Scientist: Which surface does this nanobody cover on its target, a hemerythrin-like domain-containing protein from Candidatus Moranbacteria?

Colleague: A mostly helical face and the nearby start of the chain. Every structure and outcome here comes from computational prediction, with nothing measured in a lab.

Scientist: The target is: MIIPWKDEYSLGIASIDTQHKKLIGTINTLGDTLLTGSKKSDIDTAIAQMETYMKEHFFFEEEYFKTLQYDGTAEHITEHQVFLDKTKDFRTRALDEEDAMLSIEILGYLEEWFLHHVLVVDRQYVSDFQAHGIN

The starting binder is: QVQLVESGGGLVQAGGSLRLSCAASGFTVSLSSFYWYRQAPGKEREWVAAILLLIGRTEYADSVKGRFTISRDNAKNTVYLQMNSLKPEDTAVYYCYVMRYGDYWGQGTQVTVSA

Co-folded model of the target and the binder:
């Protein structure tokens, strides 16, 4: 799976845009692993590596939410938790299921999640971050 | 509210063709990945085809590869499954499915392939 960076994905916050580009890179690497007919252990390892980067990104956002007392914090943290629960399910299933079906399911979820997270969820905090000098 | 409605099923002789439609409402098909599944009597539901959102990549179960084609028409908010060279073992209820905004399934459409 290849998600090219598009200028419309930018939030205008350099630190967040840099992290989103890194997240795209991680998703694309996982997509390549999934599409090459990889072993169950390789798929699990690739999901875990993406999970690590996602947790780093989530931690970065949530620390700013605390600092700024962002009104949308509870809803945004819920979005993060739903993602992490879903990836935990994928990891469990990667050890037990046929690679082809699960691989397609993972790719579809990650594409849709990224677009929703970047274009909708993260965009909601942009004005609050910028008002507090976070660029 | 999200709704998926399949149509286009029916009875067809082996070697024939059918095109299934999945009309979506309550969301835009260009913003979701779509899946076709099928369930034969007494069997578990099985994946048939997928069309992925961003890369437009299509994927197929080995049993249908080269015979079935998934596509979408964003203007009609509809996803299709073109089924060619049908075999009796393709007999099943076919479901379209969308995952991200809840696990949404259509009602299913029956395809029966006679020998």
């Amino acid at each position: 799976m290849i998600i090219p960076w598009k200028d419309e994905y930018s939030l205008g916050i350099a630190s967040i845009d840099t992290q989103h580009k890194k997240l795209i890179g991680t998703i694309n690497t996982l997509g390549d692993t999934l599409l090459t007919g990889s072993k169950k252990s390789d798929i699990d390892t690739a999901i875990a590596q993406m999970e690590t980067y996602m947790k780093e990104h989530f931690f970065f956002e949530e620390e700013y939410f605390k600092t700024l007392q962002y009104d949308g914090t509870a809803e945004h943290i819920t979005e993060h938790q739903v993602f992490l629960d879903k990836t935990k399910d994928f990891r469990t299933r990667a050890l037990d299921e046929e690679d082809a079906m699960l691989s397609i399911e993972i790719l579809g979820y990650l594409e849709e999640w990224f677009l929703h997270h970047v274009l909708v969820v993260d965009r909601q905090y942009v004005s609050d971050f910028q008002a507090h000098g976070i660029n | 509210q999200v709704q998926l409605v399949e149509s286009g099923g029916g009875l067809v002789q082996a070697g024939g063709s059918l095109r299934l439609s999945c009309a979506a409402s309550g969301f835009t098909v260009s913003l979701s990945s779509f899946y076709w599944y099928r369930q034969a009597p007494g069997k578990e539901r099985e994946w048939v085809a997928a069309i992925l959102l961003l890369i437009g990549r299509t994927e197929y179960a080995d049993s249908v590869k080269g015979r079935f084609t998934i596509s979408r028409d964003n203007a009609k908010n509809t996803v299709y499954l073109q089924m060619n060279s049908l075999k009796p073992e393709d007999t099943a209820v076919y479901y379209c499915y969308v995952m991200r905004y809840g696990d949404y399934w259509g009602q299913g459409t029956q395809v029966t392939v006679s020998a």

Colleague: Numbering runs sequentially along each chain, without an antibody scheme. Swaps change the binder, and the partners we name belong to the target. Each step is compared with the template, the best design so far.

Scientist: Do Tyr35Trp in CDR1, Glu59Phe in CDR2 and Arg100Tyr in CDR3 help or harm? The start has no reliable pose to show contacts.

Colleague: They help predicted binding greatly, giving a new template. Trp35 rests against Glu105, Phe59 against Ile104, and Tyr100 against Glu112 and His116. Broad rings may seat the binder on the helices, though no swap earns individual credit.

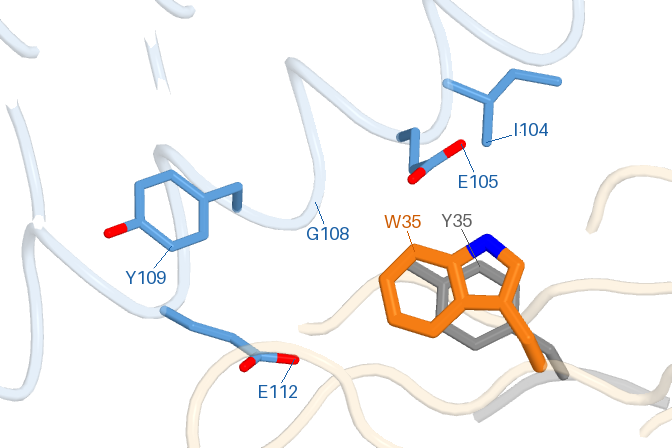
Tyr35Trp near Glu105 and Tyr109, with the old side chain gray, the new one orange and target residues blue. These views use one predicted model apiece and draw its polar contacts as dashes; a bond that most other predictions lack is treated as absent in the text.

Scientist: Would Leu31Arg and Leu53Ile hurt? Leu31 has no consistent partner; Leu53 touches Leu115 and hydrogen-bonds through its backbone to Glu111.

Colleague: No, predicted binding improves, and both carry forward. Arg31 grazes Leu115 and His116, Ile53 keeps the backbone bond, and the binder's Ile55 reaches Ile27. These modest shifts leave the gain unexplained.

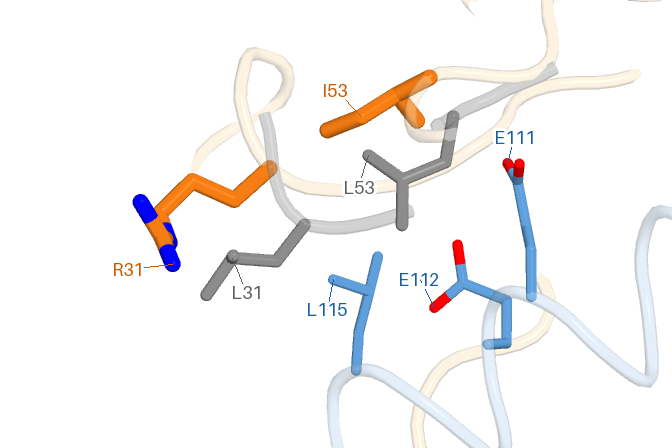
Leu53Ile and Leu31Arg near Glu111, Glu112 and Leu115.

Scientist: Is Ile55Arg an improvement? Ile55 contacts Ile2, Ile27 and Leu107, with a backbone bond to Glu111.

Colleague: Yes, a predicted improvement, and our new template. Arg55 lies against Ile2 and hydrogen-bonds to its backbone, while the binder's Arg31 gains bonds to Leu115 and His116. A long, polar-tipped side chain seems to suit the target's N-terminus.

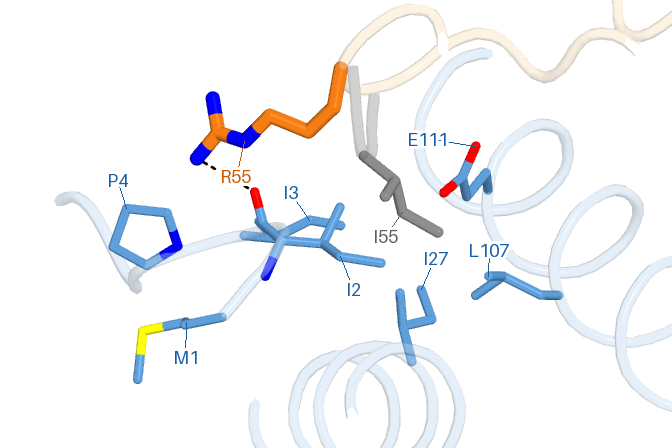
Ile55Arg near Ile2, Ile27 and Leu107.

Scientist: Do Tyr97His, Tyr101Phe and Asp103Tyr in CDR3 help or harm? Tyr97 brushes Lys86 and Glu105, Tyr101 hydrogen-bonds to His116, and Asp103 forms a salt bridge with Lys86.

Colleague: They harm predicted binding. His97 and Tyr103 find no lasting partners, and Phe101, lacking a hydroxyl, only leans on Glu112 and His116. The lost polar links may be responsible.

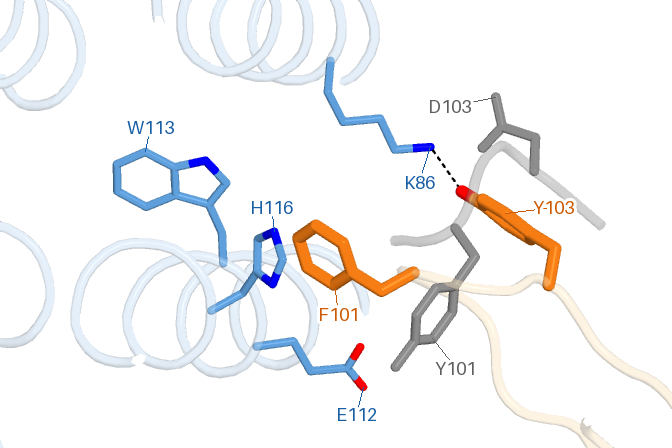
Tyr101Phe and Asp103Tyr near Lys86 and His116.

Scientist: Would Leu54Gly, Arg55Ser and Asp103Gly hurt? Leu54 nestles among Ile2, Ile3, Glu111 and Leu115; Arg55 holds Ile2, and Asp103 holds Lys86.

Colleague: Yes, predicted binding suffers badly, and no reliable pose remains. Shortening all three probably removes too much packing and polar bonding at once.

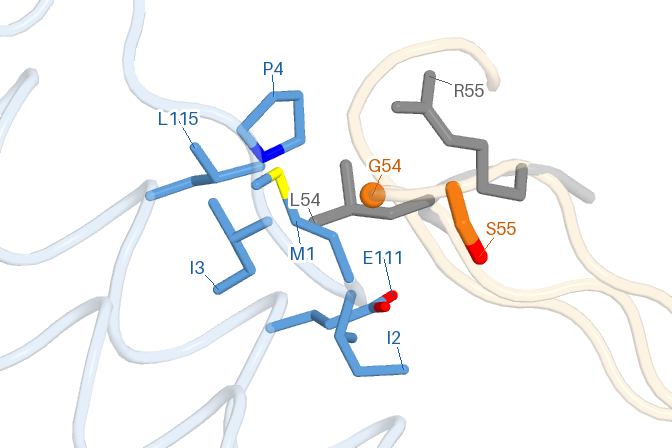
Leu54Gly and Arg55Ser near Ile2, Ile3 and Leu115.

Scientist: Do Leu54Tyr and Tyr100His improve things? Leu54 occupies that same patch, and Tyr100 spans Tyr109, Glu112, Trp113 and His116.

Colleague: No, they are a predicted setback. Tyr54 touches Ile2 and Pro4 but leaves Ile3 and Leu115, while His100 just hydrogen-bonds to Glu112. Either loss of packing could matter.

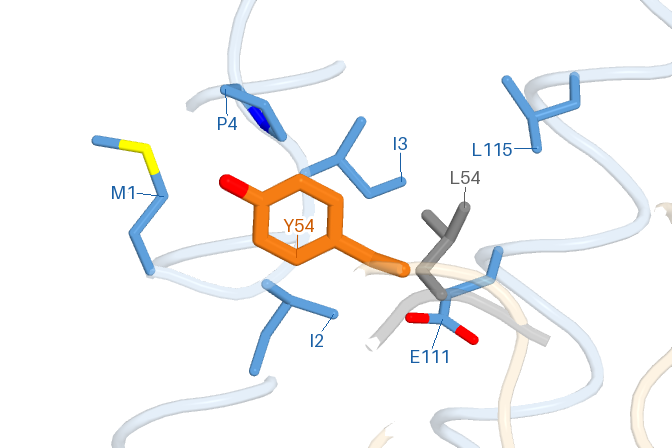
Leu54Tyr near Ile2, Pro4 and Leu115.

Scientist: Do Leu54Ile and Phe59Ile help or harm? Leu54 sits by Ile2 and Ile3, and Phe59 bridges Leu34 and Ile104.

Colleague: They do great harm in the prediction. Ile54 loses Ile2, Ile59 loses Leu34, and the binder's Arg31 loses its bonds. Isoleucine is hydrophobic too, so shape and reach may be the problem.

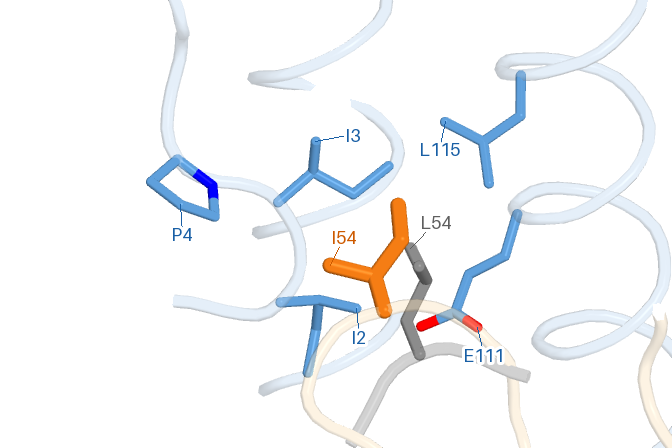
Leu54Ile near Ile2, Ile3 and Leu115.

Scientist: Would Phe59Leu and Tyr97Thr hurt? Phe59 covers Leu34 and Ile104, while Tyr97 skims Lys86 and Glu105.

Colleague: Yes, predicted binding falls sharply, with no dependable pose. Both replacements for Phe59 accompany large losses, suggesting its ring matters, though neither comes alone.

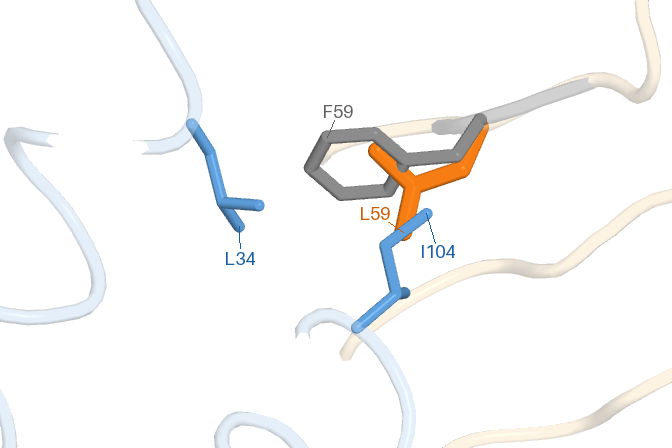
Phe59Leu near Leu34 and Ile104, with the variant laid onto the earlier design's pose.

Scientist: Are Leu54Phe and Tyr100Arg an improvement? The template still has Leu54 against Ile2, Ile3 and Leu115, and Tyr100 across Tyr109, Glu112, Trp113 and His116.

Colleague: No, they are predicted roughly equal, so the template stays. Phe54 keeps leucine's partners and adds Phe114, while Arg100 merely brushes Glu112 and His116. A gain may be cancelling a loss.

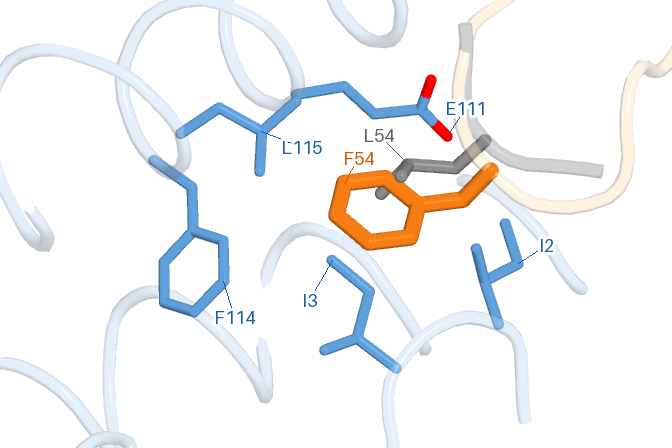
Leu54Phe near Ile3, Phe114 and Leu115.

Scientist: Does Leu54Phe with Trp35Tyr help or harm? Leu54's contacts are as before, and Trp35 touches Met101, Ile104 and Glu105.

Colleague: The pair helps predicted binding and enters the template. Tyr35, the original residue, keeps Met101 and Glu105. Phe54 trades Leu115 for Phe114, perhaps filling the hydrophobic patch better, though the reversion may also contribute.

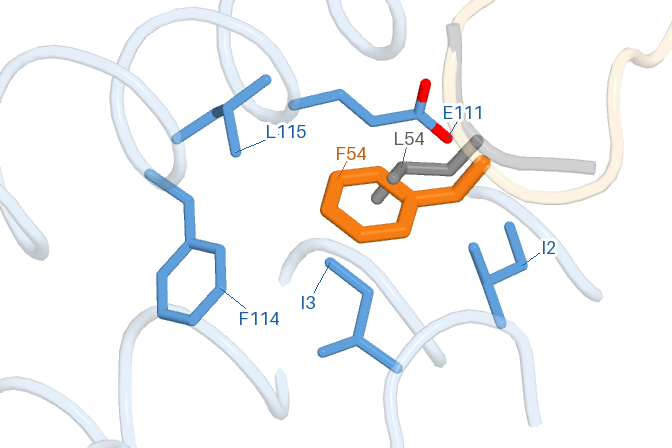
Leu54Phe near Ile2, Ile3 and Phe114.

Scientist: Would Arg55Lys hurt? Arg55 now hydrogen-bonds to the backbone of Met1.

Colleague: No, it is predicted essentially neutral, and arginine stays. Lys55 rests on Ile2 without that bond, so length or positive charge may count more than the bond itself.

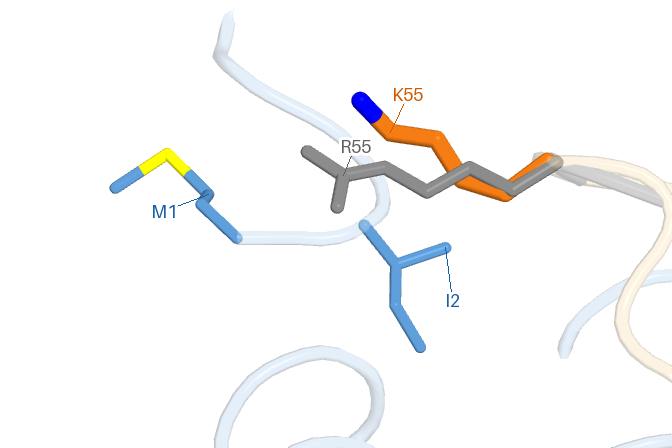
Arg55Lys near Met1 and Ile2.

Scientist: Is Leu52Tyr in CDR2 an improvement? Leu52 sits against Leu107 and Gly108.

Colleague: No, it is a large predicted setback. Tyr52 adds contact with Glu111 and a bond to Ile104's backbone, but the binder's Phe54 loses Phe114 and its Arg31 loses His116. The ring may be too bulky this close to the helix, displacing other contacts.

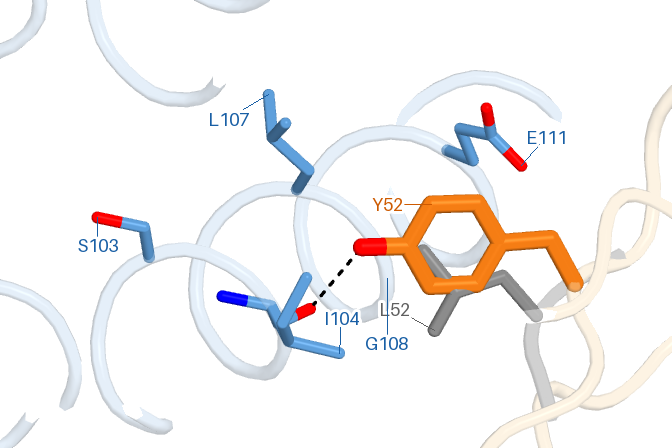
Leu52Tyr near Ile104, Leu107 and Gly108.

Scientist: Do Met99Glu and Tyr100Gln help or harm? Met99 lies among Lys86, Glu105 and Tyr109, with Tyr100 on its broad patch around Trp113.

Colleague: They harm predicted binding. Glu99 gains a salt bridge to Lys86 but approaches the like-charged Glu105, and Gln100 retains only Glu112. Repulsion and lost packing probably outweigh the bridge.

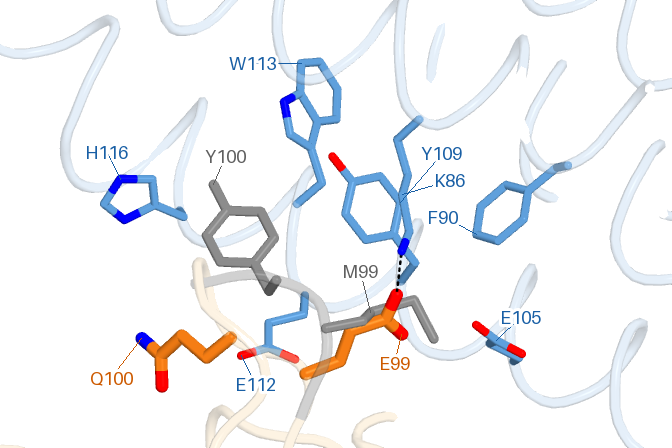
Met99Glu and Tyr100Gln near Lys86, Glu105 and Glu112.

Scientist: Would Phe54Lys hurt? Phe54 contacts Ile2, Ile3, Glu111 and Phe114, and its backbone bonds to Glu111.

Colleague: Yes, predicted binding suffers severely. Lys54 only grazes Ile2, Pro4 and Glu111, and hydrogen bonds from the binder's Arg55, Arg57 and Tyr101 vanish. Despite the nearby acid, this patch apparently prefers hydrophobic packing to positive charge.

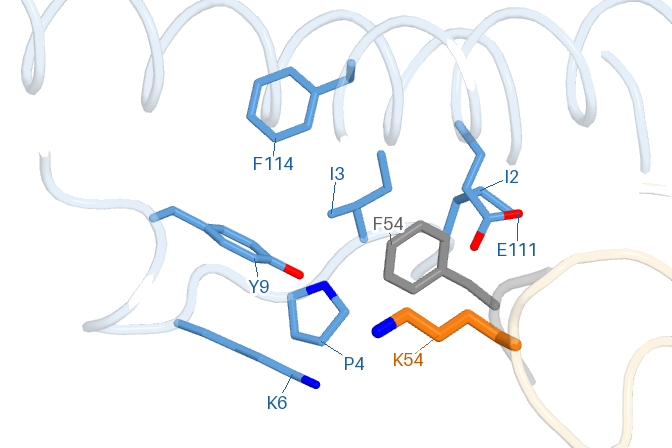
Phe54Lys near Ile2, Glu111 and Phe114.

Scientist: Do Ser33Arg, Phe54Trp and Tyr101Arg improve things? Ser33 in CDR1 touches Glu112 and bonds to it through the backbone, Phe54 fills its patch, and Tyr101 bonds to His116.

Colleague: No, they are predicted far worse, with no trustworthy pose. Crowding is plausible, but there are no contacts to identify a culprit.

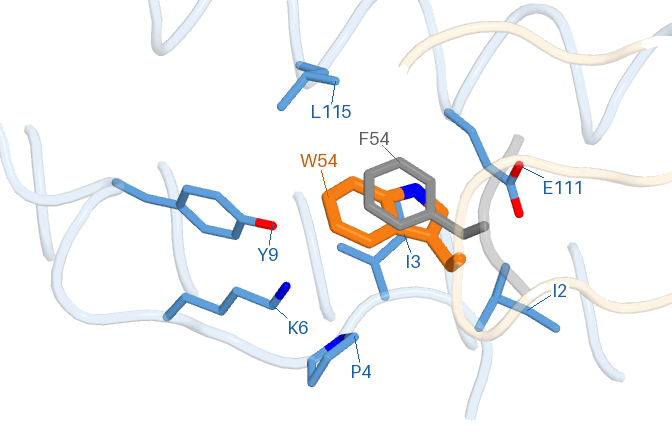
Phe54Trp near Ile2, Ile3 and Glu111.

Scientist: Do Phe54Ser and Arg55Lys help or harm? Phe54 reaches Ile3 and Phe114, while Arg55 bonds to Met1.

Colleague: They harm predicted binding. Ser54 hydrogen-bonds to Glu111 and Ile2's backbone but loses the ring's packing, and Lys55 scarcely reaches Met1. Since Arg55Lys alone is neutral, serine is the likelier cause.

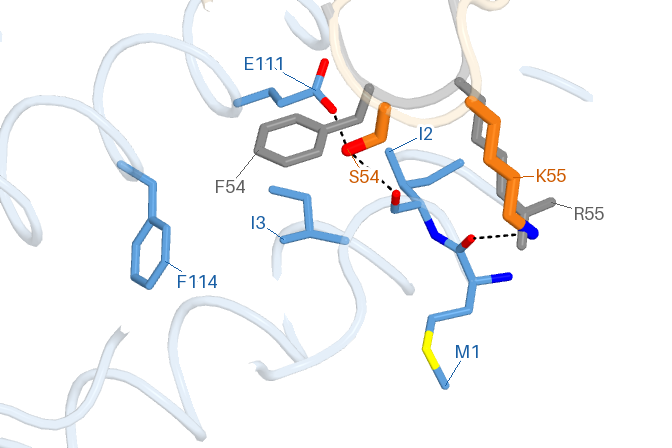
Phe54Ser and Arg55Lys near Met1, Ile2 and Glu111.

Scientist: Which design comes out best?

Colleague: The template carrying Leu31Arg, Leu53Ile, Leu54Phe, Ile55Arg, Glu59Phe and Arg100Tyr. It has a confidently modelled interface and is predicted to bind far better than the start.

Its sequence is: QVQLVESGGGLVQAGGSLRLSCAASGFTVSRSSFYWYRQAPGKEREWVAAILIFRGRTFYADSVKGRFTISRDNAKNTVYLQMNSLKPEDTAVYYCYVMYYGDYWGQGTQVTVSA

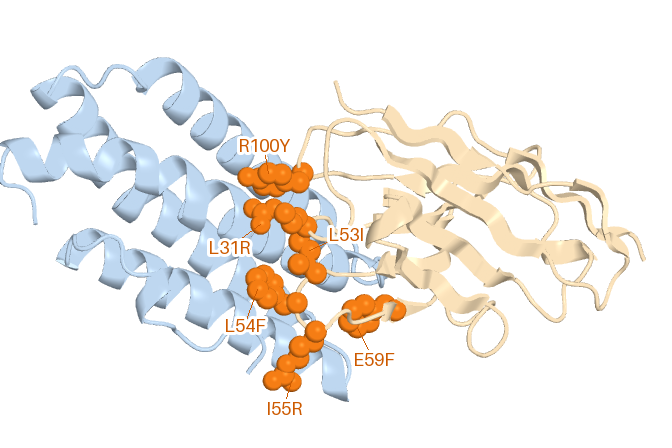
The final complex, target pale blue and binder pale orange, with side chains that differ from the start as orange spheres.

Scientist: So what does this target want from a binder?

Colleague: The predictions favor phenylalanine at binder position 54, against the target's Ile2, Ile3 and Phe114, with leucine workable. They favor compact leucine at 52 and arginine or lysine at 55. With less certainty, because those swaps come in groups, they favor Phe59 over Leu34 and Ile104, and Tyr100 beside Trp113.

Around that core, the modelled interface uses backbone bonds from binder positions 53 and 54 to Glu111, Arg31 and Tyr101 against His116, and Asp103 paired with Lys86. The predictions argue against bulk at 52 and small or charged residues at 54, and more tentatively against shrinking 59 or placing an acid at 99.